The chemical problem at this site is to cover a patch of aromatic side chains while also accommodating the acids and bases around it. The target is a 4'-phosphopantetheinyl transferase domain-containing protein from Bacteroidota, and the binder is a helical miniprotein of 82 residues. All structures and outcomes here are computed predictions, so experiments might show something different.

Target sequence: MIGNDVIDILQTRRESNWQRSGFIAKLFNDEEQLLIEKSTDPESMLWILWSMKEAAYKVHNRKTKIREYIPKKLICKIESQNQNSINGKVTCLKNIYYTQTLFSKDSIHTIAVSVLDDLNKVIEVEKKSIVKDQYGIPYLDVSSQNRLQDISISHHGRFEKAVTISS

Starting binder: QTIRDFFDELRRLRRRARRLEENGINEESLQELVDEIERLTSRARRALRRSGGDDEELARLLDEIEDLRDDQRFRLRRYRDF

Co-folded model of the target and the binder:
Amino acid sequence: MIGNDVIDILQTRRESNWQRSGFIAKLFNDEEQLLIEKSTDPESMLWILWSMKEAAYKVHNRKTKIREYIPKKLICKIESQNQNSINGKVTCLKNIYYTQTLFSKDSIHTIAVSVLDDLNKVIEVEKKSIVKDQYGIPYLDVSSQNRLQDISISHHGRFEKAVTISS
Amino acid sequence: QTIRDFFDELRRLRRRARRLEENGINEESLQELVDEIERLTSRARRALRRSGGDDEELARLLDEIEDLRDDQRFRLRRYRDF
Repeated sequence: MIGNDVIDILQTRRESNWQRSGFIAKLFNDEEQLLIEKSTDPESMLWILWSMKEAAYKVHNRKTKIREYIPKKLICKIESQNQNSINGKVTCLKNIYYTQTLFSKDSIHTIAVSVLDDLNKVIEVEKKSIVKDQYGIPYLDVSSQNRLQDISISHHGRFEKAVTISS
Repeated sequence: QTIRDFFDELRRLRRRARRLEENGINEESLQELVDEIERLTSRARRALRRSGGDDEELARLLDEIEDLRDDQRFRLRRYRDF
């Protein structure tokens, strides 16, 4: 299973006053708040962690079929970090989701998967042959194989990203 | 527009947000709610600017309006993203 979230940094600045009192504490636990505070770029770290929660939630929603607003139940940990990428985990209840985030000055894009090795099989695709189930969950219709494939689509500001796990 | 008018509108929008949560969320209704909160946010900002920024009660009320806006925007993204 796969989920993603794309963030347009300029658009988040127009939409949110993230420095407003109580904003961070409402969405993030104490460990996540420390990650933000100790970062050389707290704004970027905040939106990276948020995109991890959003991407993982989309995987979780495919599993549960239940739509929820549960940002504090989605607990982020960073496993490794370099200049333009972060690998991490998101825990929700008894489930673990594995994440990879690519980021720049302009955008953040996080991919979450339920199986760690599937991160190496992620491909970006065009939005074609999409069907939705009764819960509004999208699938890629692979008619040549008579099957539905997981797809995740995210749009924010200037950016749109559609991702799947290649077979 | 008085500060009481802003408070009354905020209270109405908070009740509407709770009803959407309790009765099952319709994406269209949630979008309409977000749009109304955005308009209230804009009006409250203009009123605070006209006061010269010294109205502490209006400033606190604007923070509460922005809090509701951010909550409902995050809910809306979860219903729109797939």

The starting binder makes contact through its third helix. Its Asp63, Glu66, Asp67, Asp70 and Asp71 form an acidic stretch facing target Arg20 and Lys26. Binder Phe74 rests among target Phe23, Leu27, Trp47, Trp50 and Tyr69, binder Arg78 pairs with target Glu54, and the terminal Phe82 lies against target Lys132 and Pro138. Every swap is made in the binder, and each mutant is built from and compared with the best design so far, the incumbent.

Tyr79→Phe leaves predicted binding about the same. Either ring lies against target Arg67, which binder Phe82 now touches as well, so the tyrosine hydroxyl appears to add little. The starting design remains the incumbent.

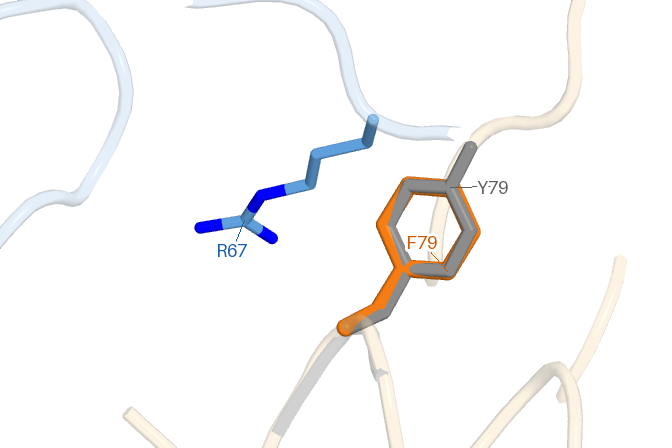
Tyr79→Phe beside target Arg67, with the old side chain gray, the new one orange and target residues blue. Only one of the repeated predictions is pictured each time, with dashes for its possible hydrogen bonds; only those that persist from model to model count as bonds in the text.

Asp67→Asn is predicted to stabilize the complex. The aspartate forms salt bridges with target Arg20 and Lys26, whereas the asparagine hydrogen-bonds to target Arg20 and the Ser21 backbone and sits against Gly22. Binder Asp71 also gains a hydrogen bond to target Tyr69. An amide can donate hydrogen bonds as well as accept them, which may suit this target loop better than another charge. Asn67 is carried forward.

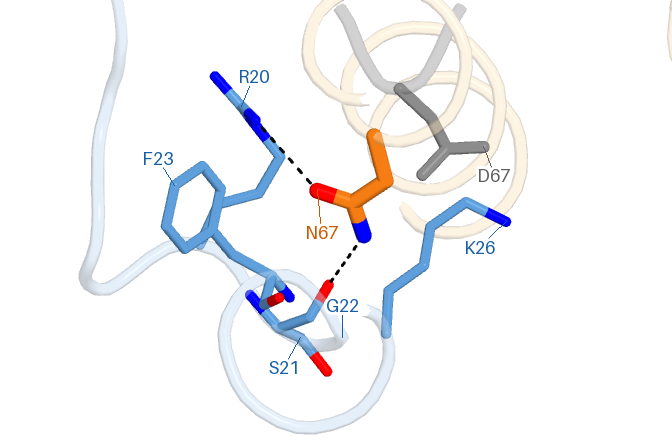
Asp67→Asn with target Arg20, Ser21, Gly22 and Lys26.

The mutant combining Glu21→Ile and Phe74→Arg is inferior by the score. Ile21, on the first helix, touches target Glu15. Arg74 abandons the aromatic patch for a salt bridge with target Asp5 and contacts with His155 and His156, and the binder sits differently on the target. A charge is probably a poor substitute for a ring in that hydrophobic patch, though the two swaps are not tested separately. Neither is kept.

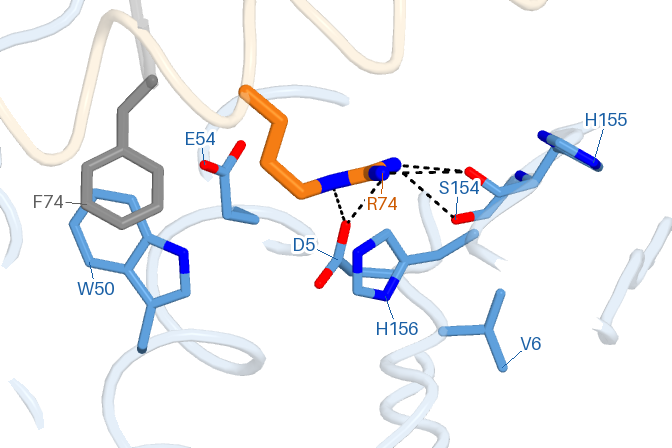
Phe74→Arg with target Asp5, Trp50, His155 and His156.

With Asn67→Gln and Arg78→Gln, predicted binding is far weaker. The mutant has no reliable placement, so only the old contacts can be read. Glutamine may be too long to reproduce the bonds of binder Asn67 to the target loop, and it lacks the charge that Arg78 offers target Glu54. Either change could be responsible.

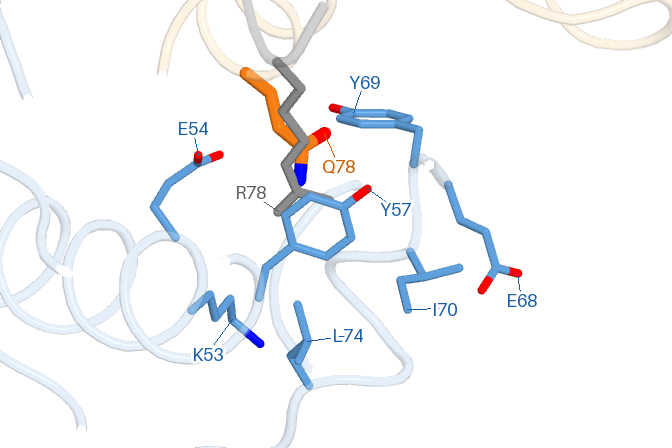
Arg78→Gln with target Glu54, Tyr57, Glu68 and Tyr69.

Tyr79→Phe together with Phe82→Leu is predicted to destabilize the complex severely, and no trustworthy bound structure emerges. In the incumbent, Phe82 touches target Asn61, Arg67, Gly136 and Pro138. Since Phe79 alone makes little difference in the starting design, suspicion falls on the leucine or on the combination.

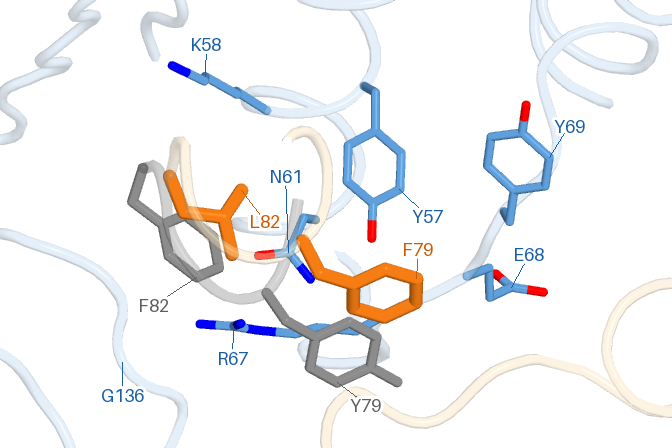
Tyr79→Phe and Phe82→Leu with target Asn61, Arg67 and Gly136.

The Asp63→Gln and Asp71→Glu mutant is expected to be a weaker binder. Gln63 still lies against target Arg20, but without a complementary charge. Glu71 touches target Tyr69 yet loses the aspartate's hydrogen bonds to it and the contact with target Lys26. This pair alone cannot show which loss matters, and the incumbent stands.

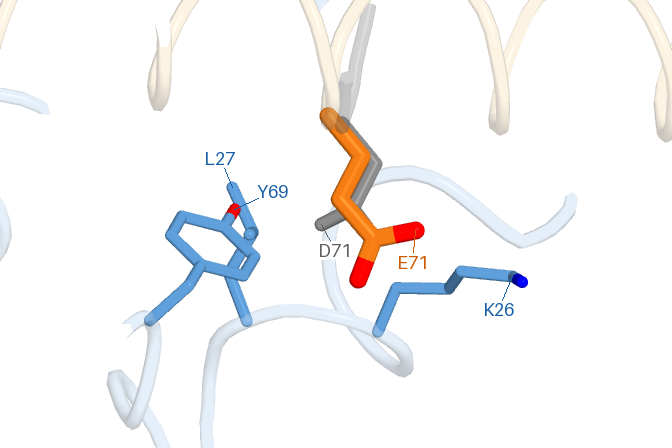
Asp71→Glu with target Lys26, Leu27 and Tyr69.

Glu66→Lys with Arg78→Tyr is inferior by the score. Reversing the charge at binder position 66 removes a salt bridge to target Arg20 and leaves no lasting contact. Tyr78 lies against target Trp50, Glu54, Tyr57 and Tyr69 but cannot form an ion pair with the glutamate. New salt bridges from binder Asp71 to target Arg20 and Lys26 apparently do not make up the difference.

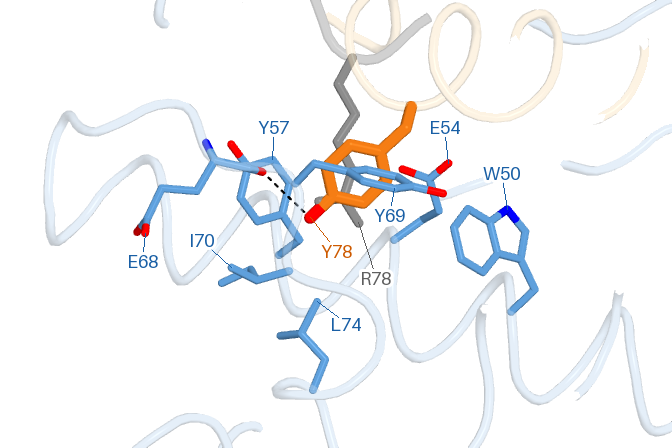
Arg78→Tyr with target Trp50, Glu54, Tyr57 and Tyr69.

For Glu66→Tyr plus Asp70→Tyr, predicted binding is much weaker. Both original acids pair with target Arg20, and Asp70 also touches target Phe23. The mutant cannot be placed with confidence, but a plausible reading is that two bulky, neutral rings deprive the arginine of its partners and crowd its surroundings.

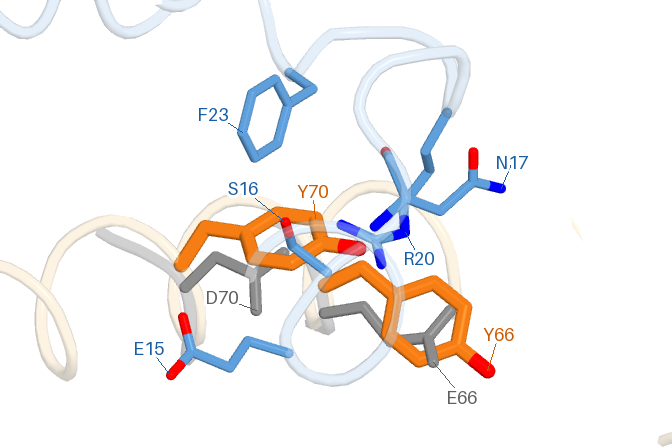
Glu66→Tyr and Asp70→Tyr, laid onto the incumbent's pose, with target Ser16, Arg20 and Phe23.

Arg14→Glu with Asp71→Glu is superior by the score. This time Glu71 stays against both target Lys26 and Tyr69 and forms a salt bridge with the lysine, perhaps helped by its extra reach. Binder position 14, on the first helix, has no persistent target contact before or after. Because Glu71 also appears in an inferior mutant, its partner swap evidently matters, and an indirect effect of Glu14 is possible. Both swaps join Asn67 in the incumbent.

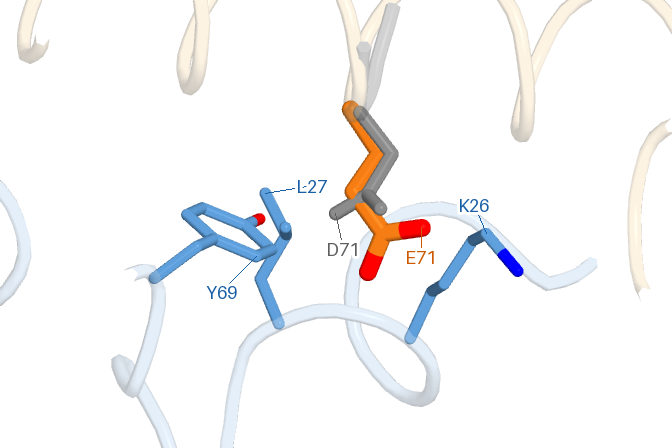
Asp71→Glu beside target Lys26, Leu27 and Tyr69.

Arg78→His, on its own, is predicted to destabilize the complex greatly. Histidine hydrogen-bonds to target Glu54 and the Glu68 backbone and touches Tyr57 and Tyr69, but the salt bridge is gone. Farther along the interface, binder Asn67 loses its hydrogen bond to target Arg20. The likely lesson is that a short, mostly neutral ring cannot replace a long cation here, even when it makes additional contacts.

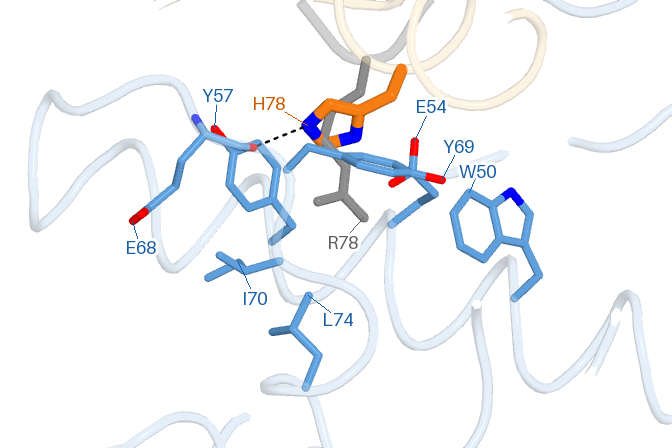
Arg78→His with target Glu54, Tyr57, Glu68 and Tyr69.

Asp63→Asn gives a mutant that is expected to be a weaker binder. Both side chains rest against target Arg20, so the contacts do not explain the result. The two are nearly the same shape, which suggests that the acid contributes a longer-range attraction to the arginine. That would also fit the earlier mutant containing Gln63.

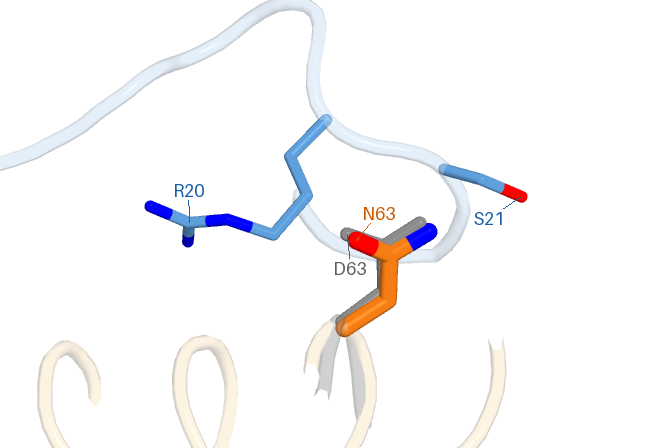
Asp63→Asn with target Arg20 and Ser21.

Combining the reversion Asn67→Asp with Arg78→His is far inferior by the score. Asp67 regains a salt bridge to target Arg20 but gives up the bond to the Ser21 backbone, while His78 offers target Glu54 a hydrogen bond in place of an ion pair. The result agrees with the single swaps at both positions.

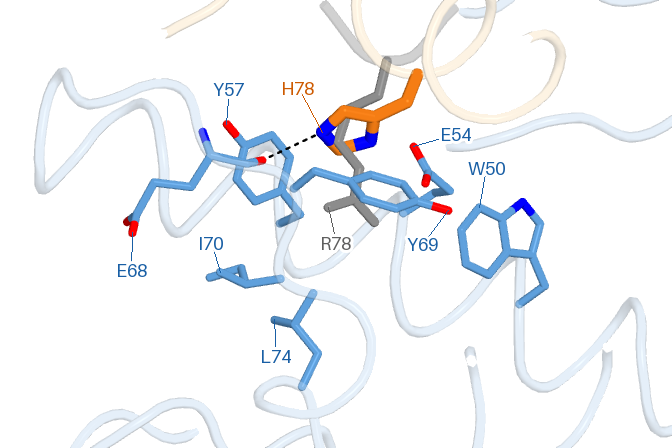
Arg78→His among target Trp50, Glu54, Tyr57 and Glu68.

Predicted binding is far weaker with Glu71→Trp and Arg78→Leu. Trp71 spreads over target Phe23, Lys26 and Leu27, and Leu78 meets target Tyr57, Lys58 and Tyr69, but each position loses its salt bridge. Binder Arg77 takes over the pairing with target Glu54 without rescuing the mutant. Hydrophobic contact seems a poor exchange for these charges, at least when both go together.

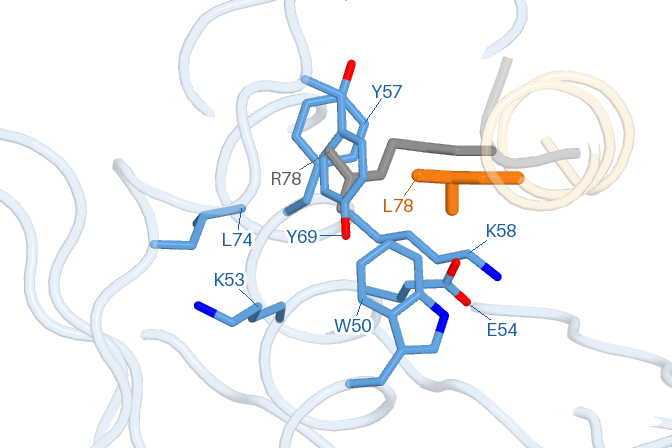
Arg78→Leu with target Glu54, Tyr57, Lys58 and Tyr69.

The Tyr79→Leu and Phe82→Gln mutant is expected to be a stronger binder. Leu79 still leans on target Arg67. Gln82 trades a backbone hydrogen bond with target Ile153 for one with Lys132, and its side chain bonds to target Asn61. Binder Glu21 also gains a hydrogen bond to the backbone of target Tyr69. A polar terminal residue may suit this edge of the site, offering a bond that neither phenylalanine nor leucine can, although the credit cannot be divided between the swaps. Both enter the incumbent.

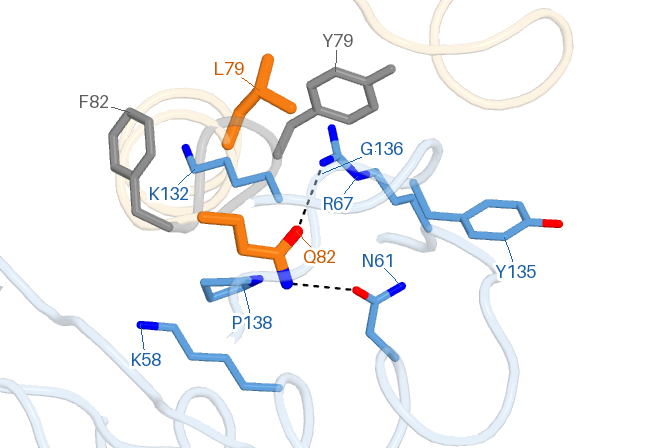
Tyr79→Leu and Phe82→Gln with target Asn61, Arg67 and Lys132.

Asn67→Asp and Arg78→His, repeated on this new incumbent, are predicted to destabilize the complex sharply. Asp67 now only grazes target Ser21 and Lys26, and His78 again lacks the salt bridge to target Glu54. Binder Glu21 and Glu71 also lose their hydrogen bonds to target Tyr69. The altered C-terminus does not appear to make this pair tolerable.

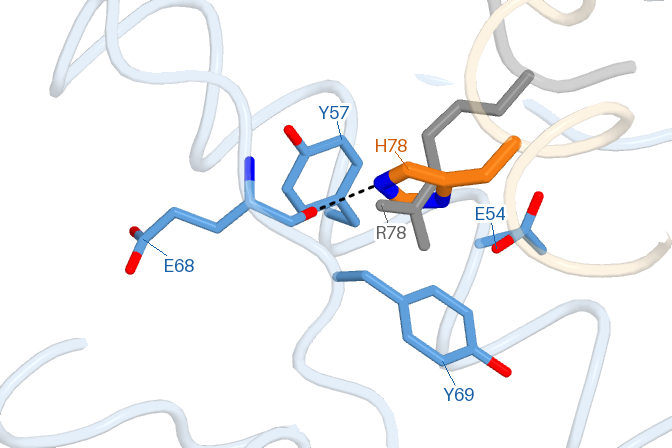
Arg78→His beside target Glu54, Tyr57, Glu68 and Tyr69.

Arg73→Glu with Arg77→Tyr is far inferior by the score, and its binding geometry is uncertain. In the incumbent, Arg73 hydrogen-bonds to the backbone of target Glu15, and Arg77 to target His156. Glutamate cannot donate such a bond and might be repelled by the target acid, but the tyrosine could be equally at fault.

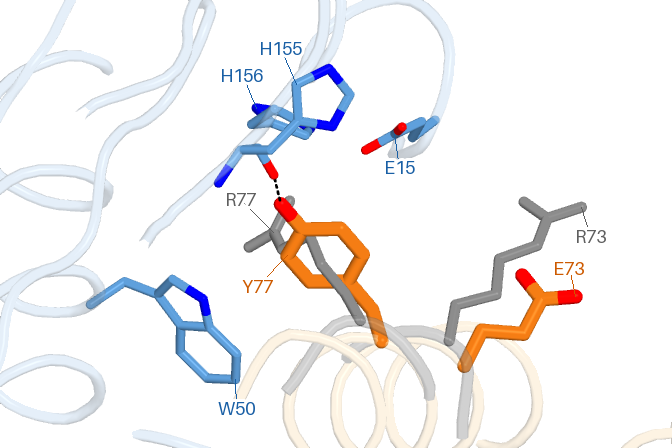
Arg73→Glu and Arg77→Tyr with target Glu15, Trp50, His155 and His156.

With Gln72→Tyr and Arg78→His, the mutant is expected to be a much weaker binder. Neither residue at binder position 72 engages the target consistently, while His78 once more reduces the salt bridge with target Glu54 to a hydrogen bond. Given its effect alone, the histidine is the probable cause, and a new salt bridge from binder Asp63 to target Arg20 does not offset it.

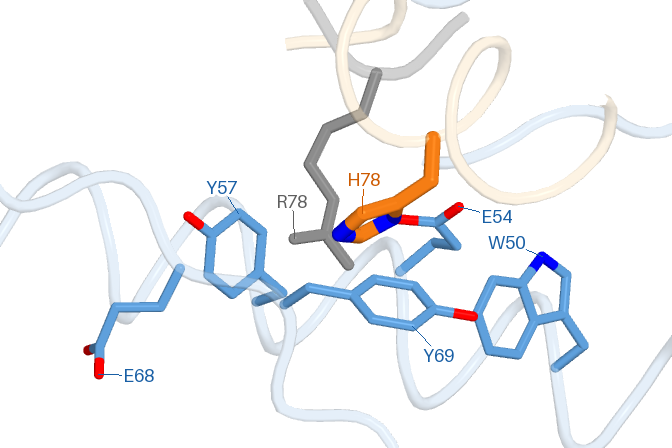
Arg78→His with target Trp50, Glu54, Tyr57 and Tyr69.

The best design overall carries Arg14→Glu, Asp67→Asn, Asp71→Glu, Tyr79→Leu and Phe82→Gln. It is far superior to the starting binder by the score, and its interface is predicted with confidence.

Final binder: QTIRDFFDELRRLERRARRLEENGINEESLQELVDEIERLTSRARRALRRSGGDDEELARLLDEIENLRDEQRFRLRRLRDQ

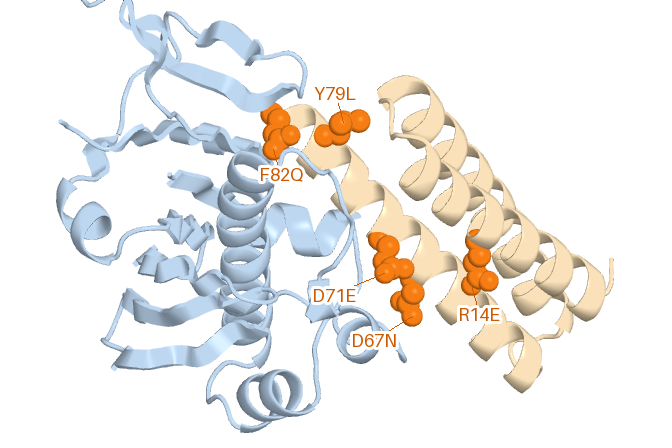
The whole final complex, with the target pale blue, the binder pale orange and side chains that differ from the start as orange spheres.

For this target, the predictions favor a helix with a hydrophobic center and well-placed polar groups on either side. The clearest preference is for arginine at binder position 78, paired with target Glu54: histidine fares badly alone, and every mutant containing glutamine, tyrosine or leucine there is also inferior. Facing target Arg20 and Ser21, single swaps support an acid at binder position 63 and asparagine at 67.

Paired swaps give less direct support for keeping binder Phe74 on target Phe23, Trp47 and Trp50, acids at 66 and 70 for target Arg20, an acid at 71 for target Lys26, and arginines at 73 and 77 as hydrogen-bond donors. At the binder's end, the favored combination is leucine at 79 against target Arg67 and glutamine at 82 reaching target Asn61. The predictions argue against putting a charge into the aromatic patch, neutralizing or reversing the acids at 63, 66 and 70, and giving up the salt bridge to target Glu54 for broader packing.